Designing a minibinder against a Vibrio hydrogenase maturation protease

How can a small protein satisfy the backbone hydrogen bonds of an exposed strand while also covering the oily and charged side chains around it? That is the problem posed by this site on a hydrogenase maturation protease from Vibrio.

Target sequence: MRGNMLHVLCFGNRLHGDDGVGPMVASHLLDENLPTQMKVFDCGVAGLNALPFFSGCSYVLMIDAYDLGEAAGSWRYLDVDEVINLDNQVEDHNGGLSYLLNAVKALVEPCPELALIGVQIESVRSFHPELSSPVENAIDTVKKEVLRVVQCRSHAVSAHE

Starting binder, 63 residues: MEVKVKQNEFDPKYFTIEIDDQGSILVQTDDKEDIQEVFAELAEHAKTPGELHKKYYEKLRKQ

This is the structural model for those sequences.
Amino acid sequence: MRGNMLHVLCFGNRLHGDDGVGPMVASHLLDENLPTQMKVFDCGVAGLNALPFFSGCSYVLMIDAYDLGEAAGSWRYLDVDEVINLDNQVEDHNGGLSYLLNAVKALVEPCPELALIGVQIESVRSFHPELSSPVENAIDTVKKEVLRVVQCRSHAVSAHE
Amino acid sequence: MEVKVKQNEFDPKYFTIEIDDQGSILVQTDDKEDIQEVFAELAEHAKTPGELHKKYYEKLRKQ
């Protein structure tokens, strides 16, 4: 049932250093015993081809790599509306996500609730699959936050019902 | 472990590899039959969806 499904969408290039943090989080989540209302999607660098994953759910939690000027391996929720608006004005290497989110807002009915976790990179190296140590060390805490969100939303639904 | 391969509705070169109805990998390829065979073989040797996911990237790295 759409109303209680949570989709976790992980973006990035697994072969390009810290830009692989999203797919790596997906690998770690897929080693867990996940709640039945949760699905994990490794979207790679597919852009608009990830559009179908915004349907069949009420909540989408996105994970991607960013250069936020913060300590490497730190992470925080980013304002989805700011990402959408800023990237529309400037063509961006991460611009596939902003373009995708504009398409989601325009085409997905009903549009799920959207959240975005940005992980601060240290480096991006072409054809280098290894994460930097700070970013690799962040994986566990990002995974724990994802699992916390699923549990928190399950309790809210159960309490209301 | 059950693996299903579905073609993307928007781009015929993209496929969704669904693993036990909880995990998905979005893959670009010109050869659906090859990717089906690759993931069928990986699924024979992986104990978890996460292990299958890691083995796929190990295979790409060798290319």

All structures and outcomes here are computed, not measured, with each change judged by how a prediction rates the interface. Every variant is built from and compared with the best design so far, called the template.

1. What follows from S24V and K54R? The modelled interface improves, and this variant becomes the template. On the binder's third strand, V24 keeps the backbone pairing with target V40 and D42 and extends its packing from target F41 to F53. On the second helix, R54 gains a hydrogen bond to target S27, which lysine only grazed, and a salt bridge with target D31. Either gain could outweigh the two hydrogen bonds lost nearby.

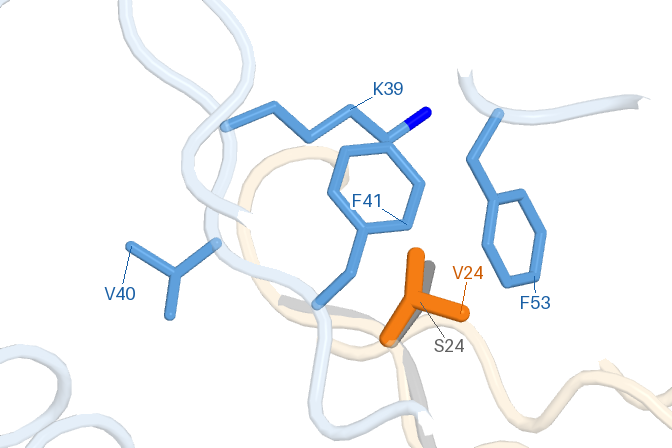
S24V beside target K39, V40, F41 and F53, with the old side chain gray, the new one orange and target residues blue. In every panel, a dashed line is a polar contact in that particular model; only those that persist from model to model count as bonds in the text.

2. What do D11G and R61K do? The modelled interface holds level, and the template stays. Binder loop position 11 hardly reaches target N49 with either residue. K61 gains packing against target P129 but puts its positive charge near target R14, so the two effects may cancel.

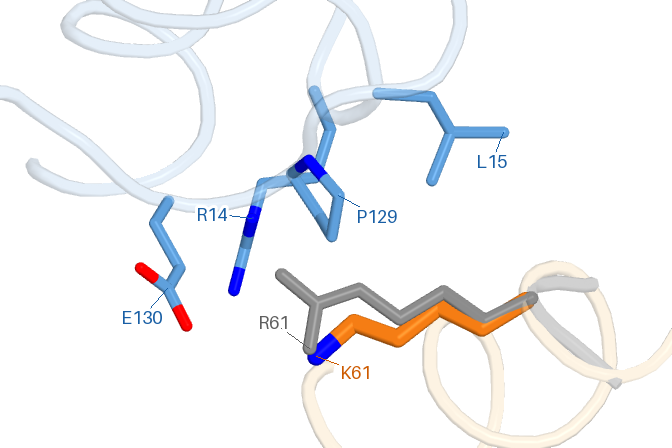
R61K with target R14, L15, P129 and E130.

3. How does the design fare with F10Y and T16E? Together they improve the modelled interface, and both are carried forward. Y10 covers target L51 as well as P52, while E16 lies against target F53 as threonine did. Binder E18 now meets target K39, although binder Q22 loses hydrogen bonds to the target backbone. Wider coverage of the nonpolar patch may help, but neither change is tested alone.

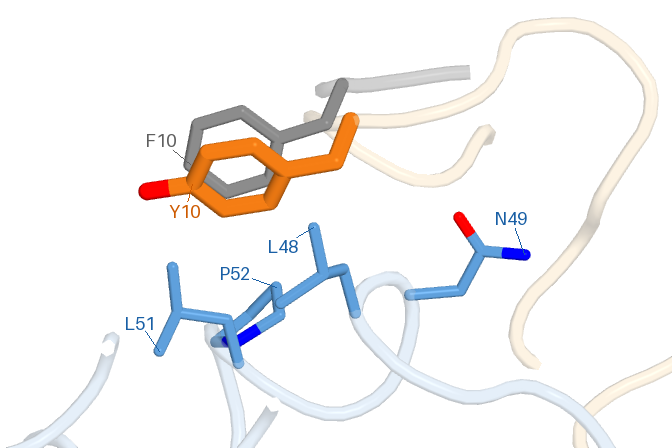
F10Y with target L48, N49, L51 and P52.

4. What happens with Y57F and R61E? The modelled interface is about the same, so neither is kept. F57 still rests on target R14 but lacks the hydroxyl that bonded to target D42. E61 replaces a like-charge encounter with a salt bridge to target R14, and contacts target L15 and P129. These gains may be offset by the missing bond and by packing lost at binder N8 and I25.

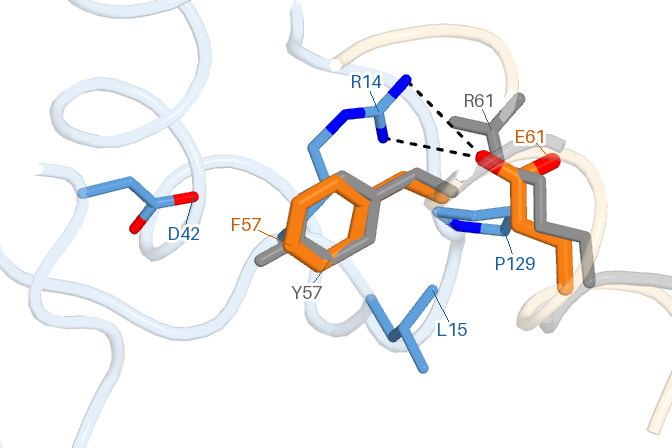
R61E and Y57F with target R14, L15, D42 and P129.

5. Where do Y14H and P49V lead? The modelled interface deteriorates sharply, and the template stands. In the template, Y14 lies against target A46 and N49, and P49 against target L30. The variant cannot be placed reliably, so its contacts are unknown. Proline's rigid ring may help set the start of the second helix, but either change could be responsible.

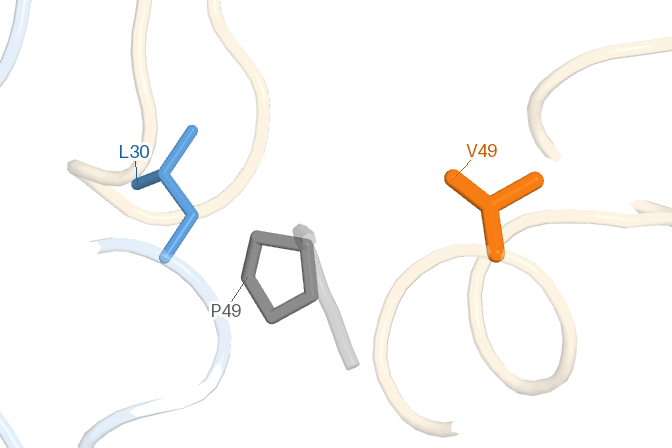
P49V near target L30, with the variant laid onto the template's pose.

6. What comes of Q22I with Y57I? The modelled interface improves, giving a new template. I22 retains glutamine's backbone bond to target V40 and adds nonpolar contact with target L30 and L34. I57 stays against target R14 while giving up tyrosine's bond to target D42, and binder L26 and H53 gain hydrogen bonds to target R14 and S27, respectively. Covering the two target leucines is a plausible benefit, though the changes share the credit.

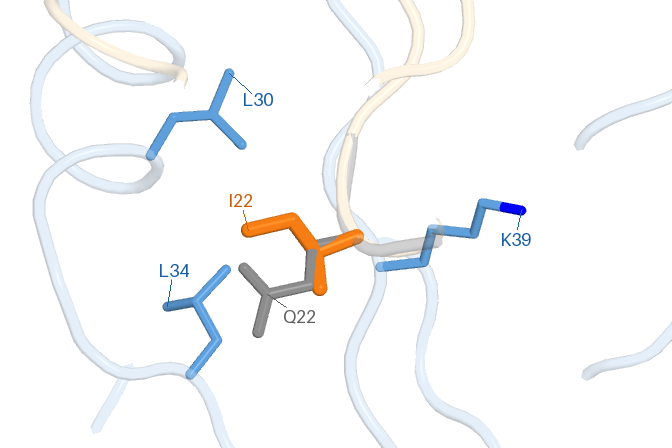
Q22I with target L30, L34 and K39.

7. How do Y10F and P49L compare with the template? They bring a large deterioration of the modelled interface and are dropped. F10 keeps target P52 but trades L51 for N49, and L49 touches target L30 as proline did. Binder R54 loses its bond to the backbone of target S27. These modest differences hardly explain the fall. Since earlier templates carried F10, suspicion rests more on removing the proline.

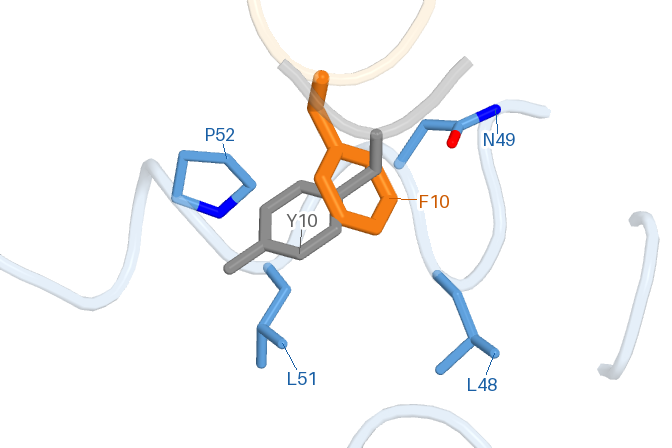
Y10F with target L48, N49, L51 and P52.

8. What is the effect of V24T and L26H? The modelled interface deteriorates greatly, and the variant is set aside. The binder shifts, with T24 losing valine's strand pairing and its contacts with target F41 and F53. H26 keeps a backbone bond to target D42 but lies on F41, away from the target patch of C43, A46, N49 and F53 that leucine covered. More polar side chains probably suit this largely oily surface poorly.

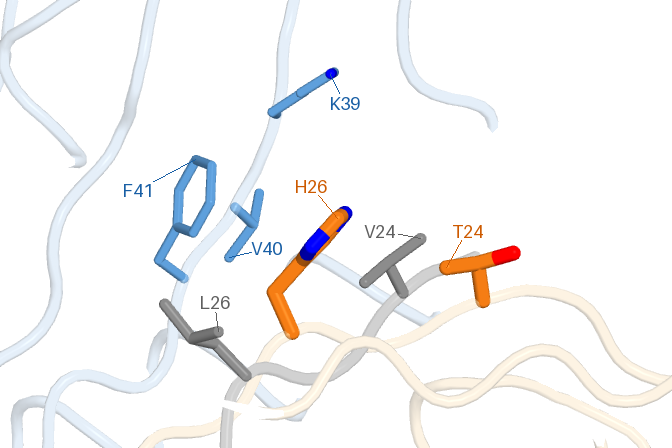
L26H and V24T with target K39, V40 and F41, the old binder laid onto the new pose.

9. What about Y10M with Y14I? The modelled interface is essentially unchanged, and the template remains. Flexible M10 reaches target L48 and N49 in addition to L51 and P52, whereas I14 only brushes target N49, against which tyrosine rested. Some third-strand packing also disappears, perhaps balancing the gains in the loop.

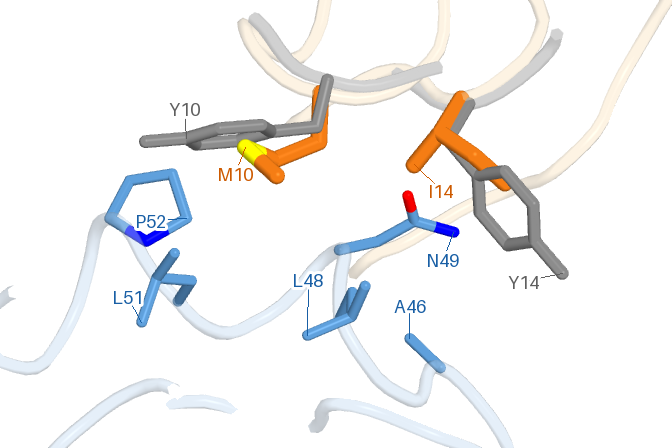
Y10M and Y14I with target A46, L48, N49, L51 and P52.

10. How does the binder respond to P49L and I57P? Its modelled interface deteriorates severely, and both are discarded. The template's P49 and I57 contact target L30 and R14, respectively, but no dependable arrangement emerges for the variant. Proline fits well at the start of a helix and tends to disrupt one farther along, so both changes may disturb the second helix.

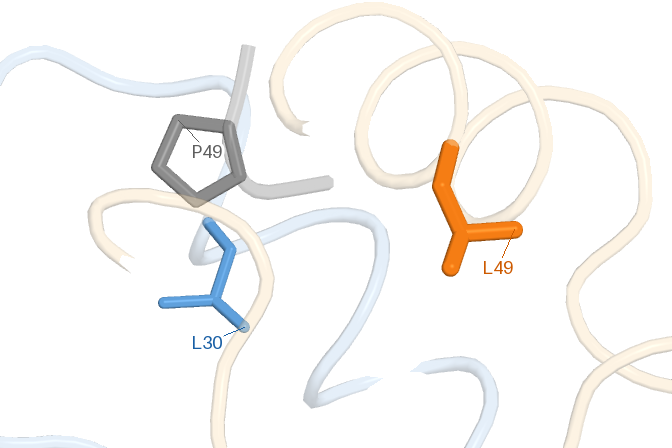
P49L near target L30, with the variant superimposed on the template's pose.

11. What results from E51D and Y56F? There is no real movement in the modelled interface, so the template is retained. Binder position 51 scarcely meets target D31 with either acid. F56 settles against target R14, which tyrosine only skimmed, and binder L60 joins it. Binder R54 meanwhile loses contacts with target M24 and S27, possibly evening the balance.

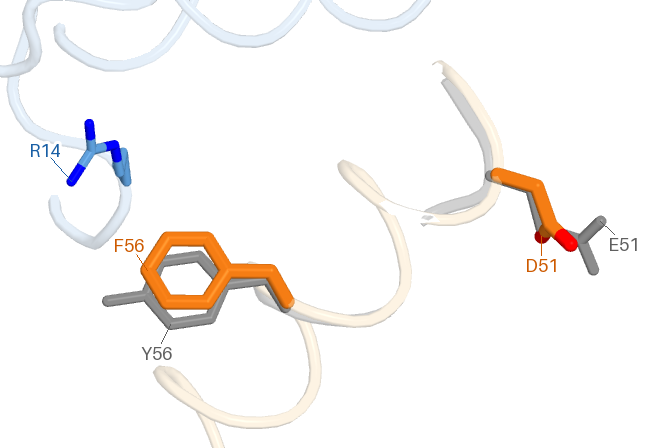
Y56F and E51D with target R14.

12. Where do N8Y and R54H leave the design? The modelled interface stays roughly where it was, and neither is adopted. Y8 preserves asparagine's bond to the backbone of target N49 and adds contact with target F53. The shorter H54 loses arginine's salt bridge to target D31 and most contact with target M24 and S27. New hydrogen bonds from binder D11 and E51 may help compensate.

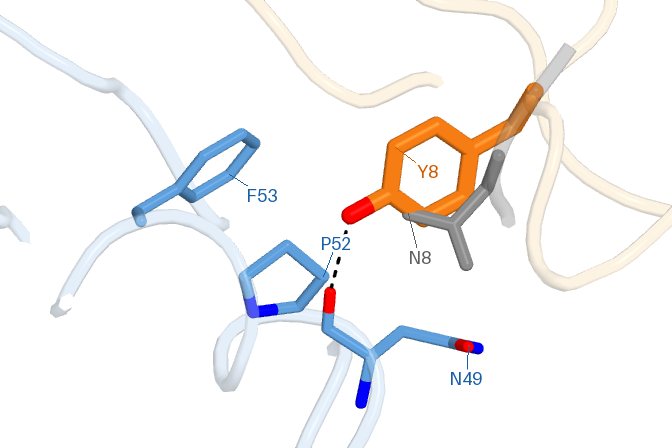
N8Y with target N49, P52 and F53.

13. What do D11T and I22H bring? The modelled interface deteriorates, leaving the template in place. T11, like aspartate, is at the very edge of contact with target N49. H22 maintains the backbone bond to target V40 and contact with target L34, but loses L30. This suggests that an aliphatic side chain suits the leucine pair better than a polar ring.

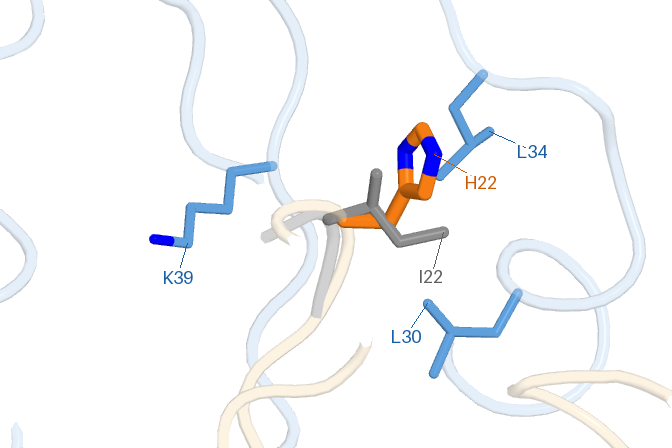
I22H with target L30, L34 and K39.

14. How do L26F and R61F turn out? With this pair the modelled interface deteriorates, so it is not kept. F26 has the same partners as leucine, while F61 exchanges a bond to the backbone of target P129 for packing against target L15, F127, H128 and P129. Binder N8, Y14 and V24 all lose packing. The larger ring at position 26 may push its neighbours away, though its role is not isolated.

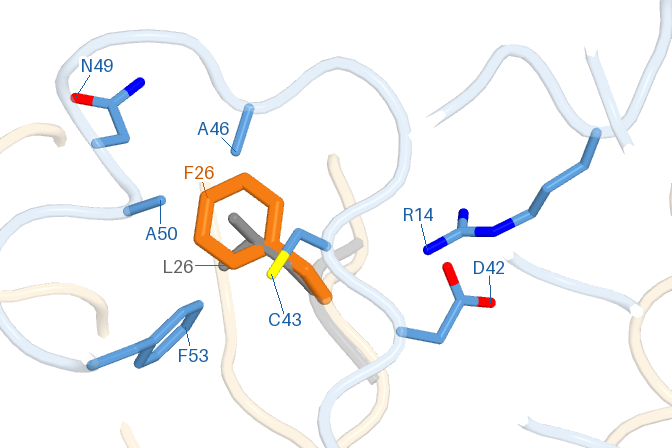
L26F with target R14, D42, C43, A46, N49, A50 and F53.

15. What happens when D21G accompanies P49K? A steep deterioration of the modelled interface follows, and the template stays. Binder position 21 remains marginal to target K39, and K49 still touches target L30. Farther away, binder N8 loses its hold on target N49, and binder Y10 leaves target L51. Proline's contribution may therefore lie in shaping the binder more than in its direct contact.

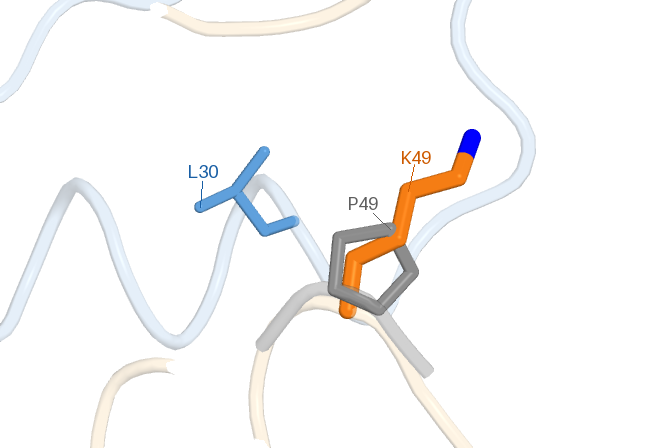
P49K with target L30.

16. What is the outcome of N8E and R61I? The modelled interface deteriorates, and both are left behind. E8 still hydrogen-bonds to target N49, but no longer to its backbone. I61 touches target P129 without arginine's bond to that residue's backbone. Binder Y10 also comes away from target L51 and P52, so a displaced loop may be part of the cost.

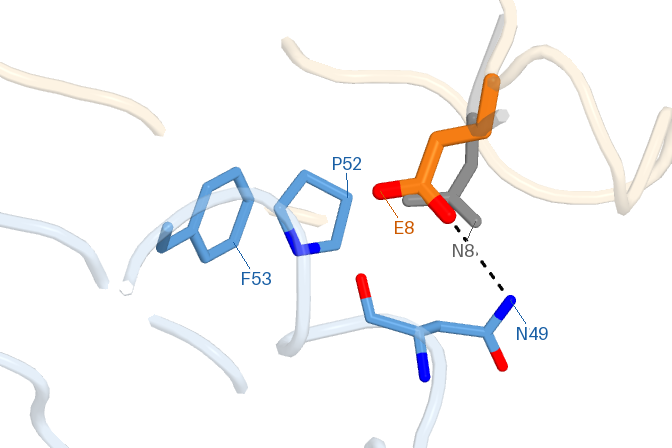
N8E with target N49, P52 and F53.

17. How does a variant with Y10W and R54S perform? Its modelled interface is on a par with that of the template, which is retained. W10 keeps target L51 and P52 and reaches L107. The small S54 gives up arginine's salt bridge to target D31 and its grip on target M24 and S27. The larger ring and a new backbone bond from binder G50 to target D31 may make up the difference.

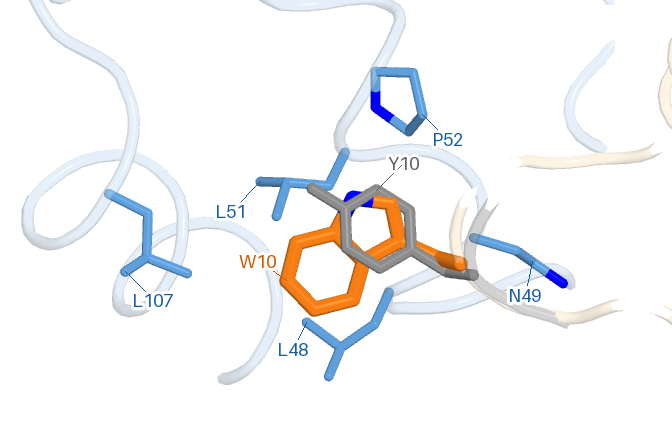
Y10W with target L48, N49, L51, P52 and L107.

The best design overall is variant 6, which carries F10Y, T16E, Q22I, S24V, K54R and Y57I. Its modelled interface is confidently predicted and greatly improved over the start.

Final sequence: MEVKVKQNEYDPKYFEIEIDDIGVILVQTDDKEDIQEVFAELAEHAKTPGELHRKYIEKLRKQ

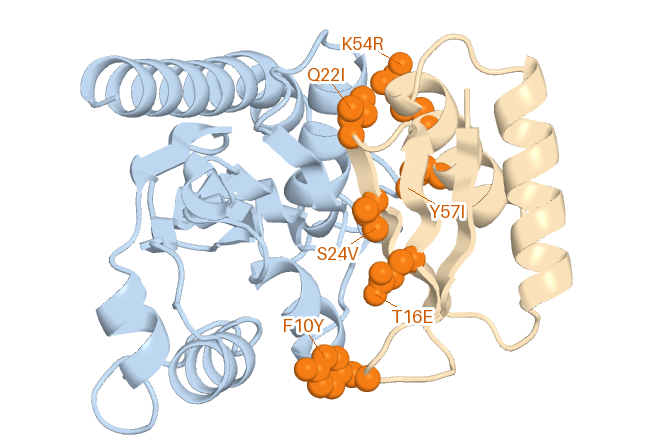
The final complex, with the target pale blue, the binder pale orange and side chains that differ from the start as orange spheres.

What does this target want from a binder? The predictions favor a strand that pairs with the backbone of target V40 and D42 and carries aliphatic side chains: I22 against target L30 and L34, V24 against target F41 and F53, and L26 against target C43, A46, N49 and F53. Beside it, they favor a helix beginning with P49 on target L30, with binder H53 hydrogen-bonding to target S27 and D42. In the binder's loop, they favor a bond from position 8 to the backbone of target N49 and a large, mostly nonpolar residue at position 10 over target L51 and P52.

Binder R54 pairs with target D31 but appears replaceable, and position 57 can cover target R14 without a hydroxyl. Since every change comes paired with another, the warnings are inferences: the predictions favor keeping the proline at 49 and avoiding one within that helix, polar residues at 22, 24 and 26, a bulky ring at 26, and glutamate at 8.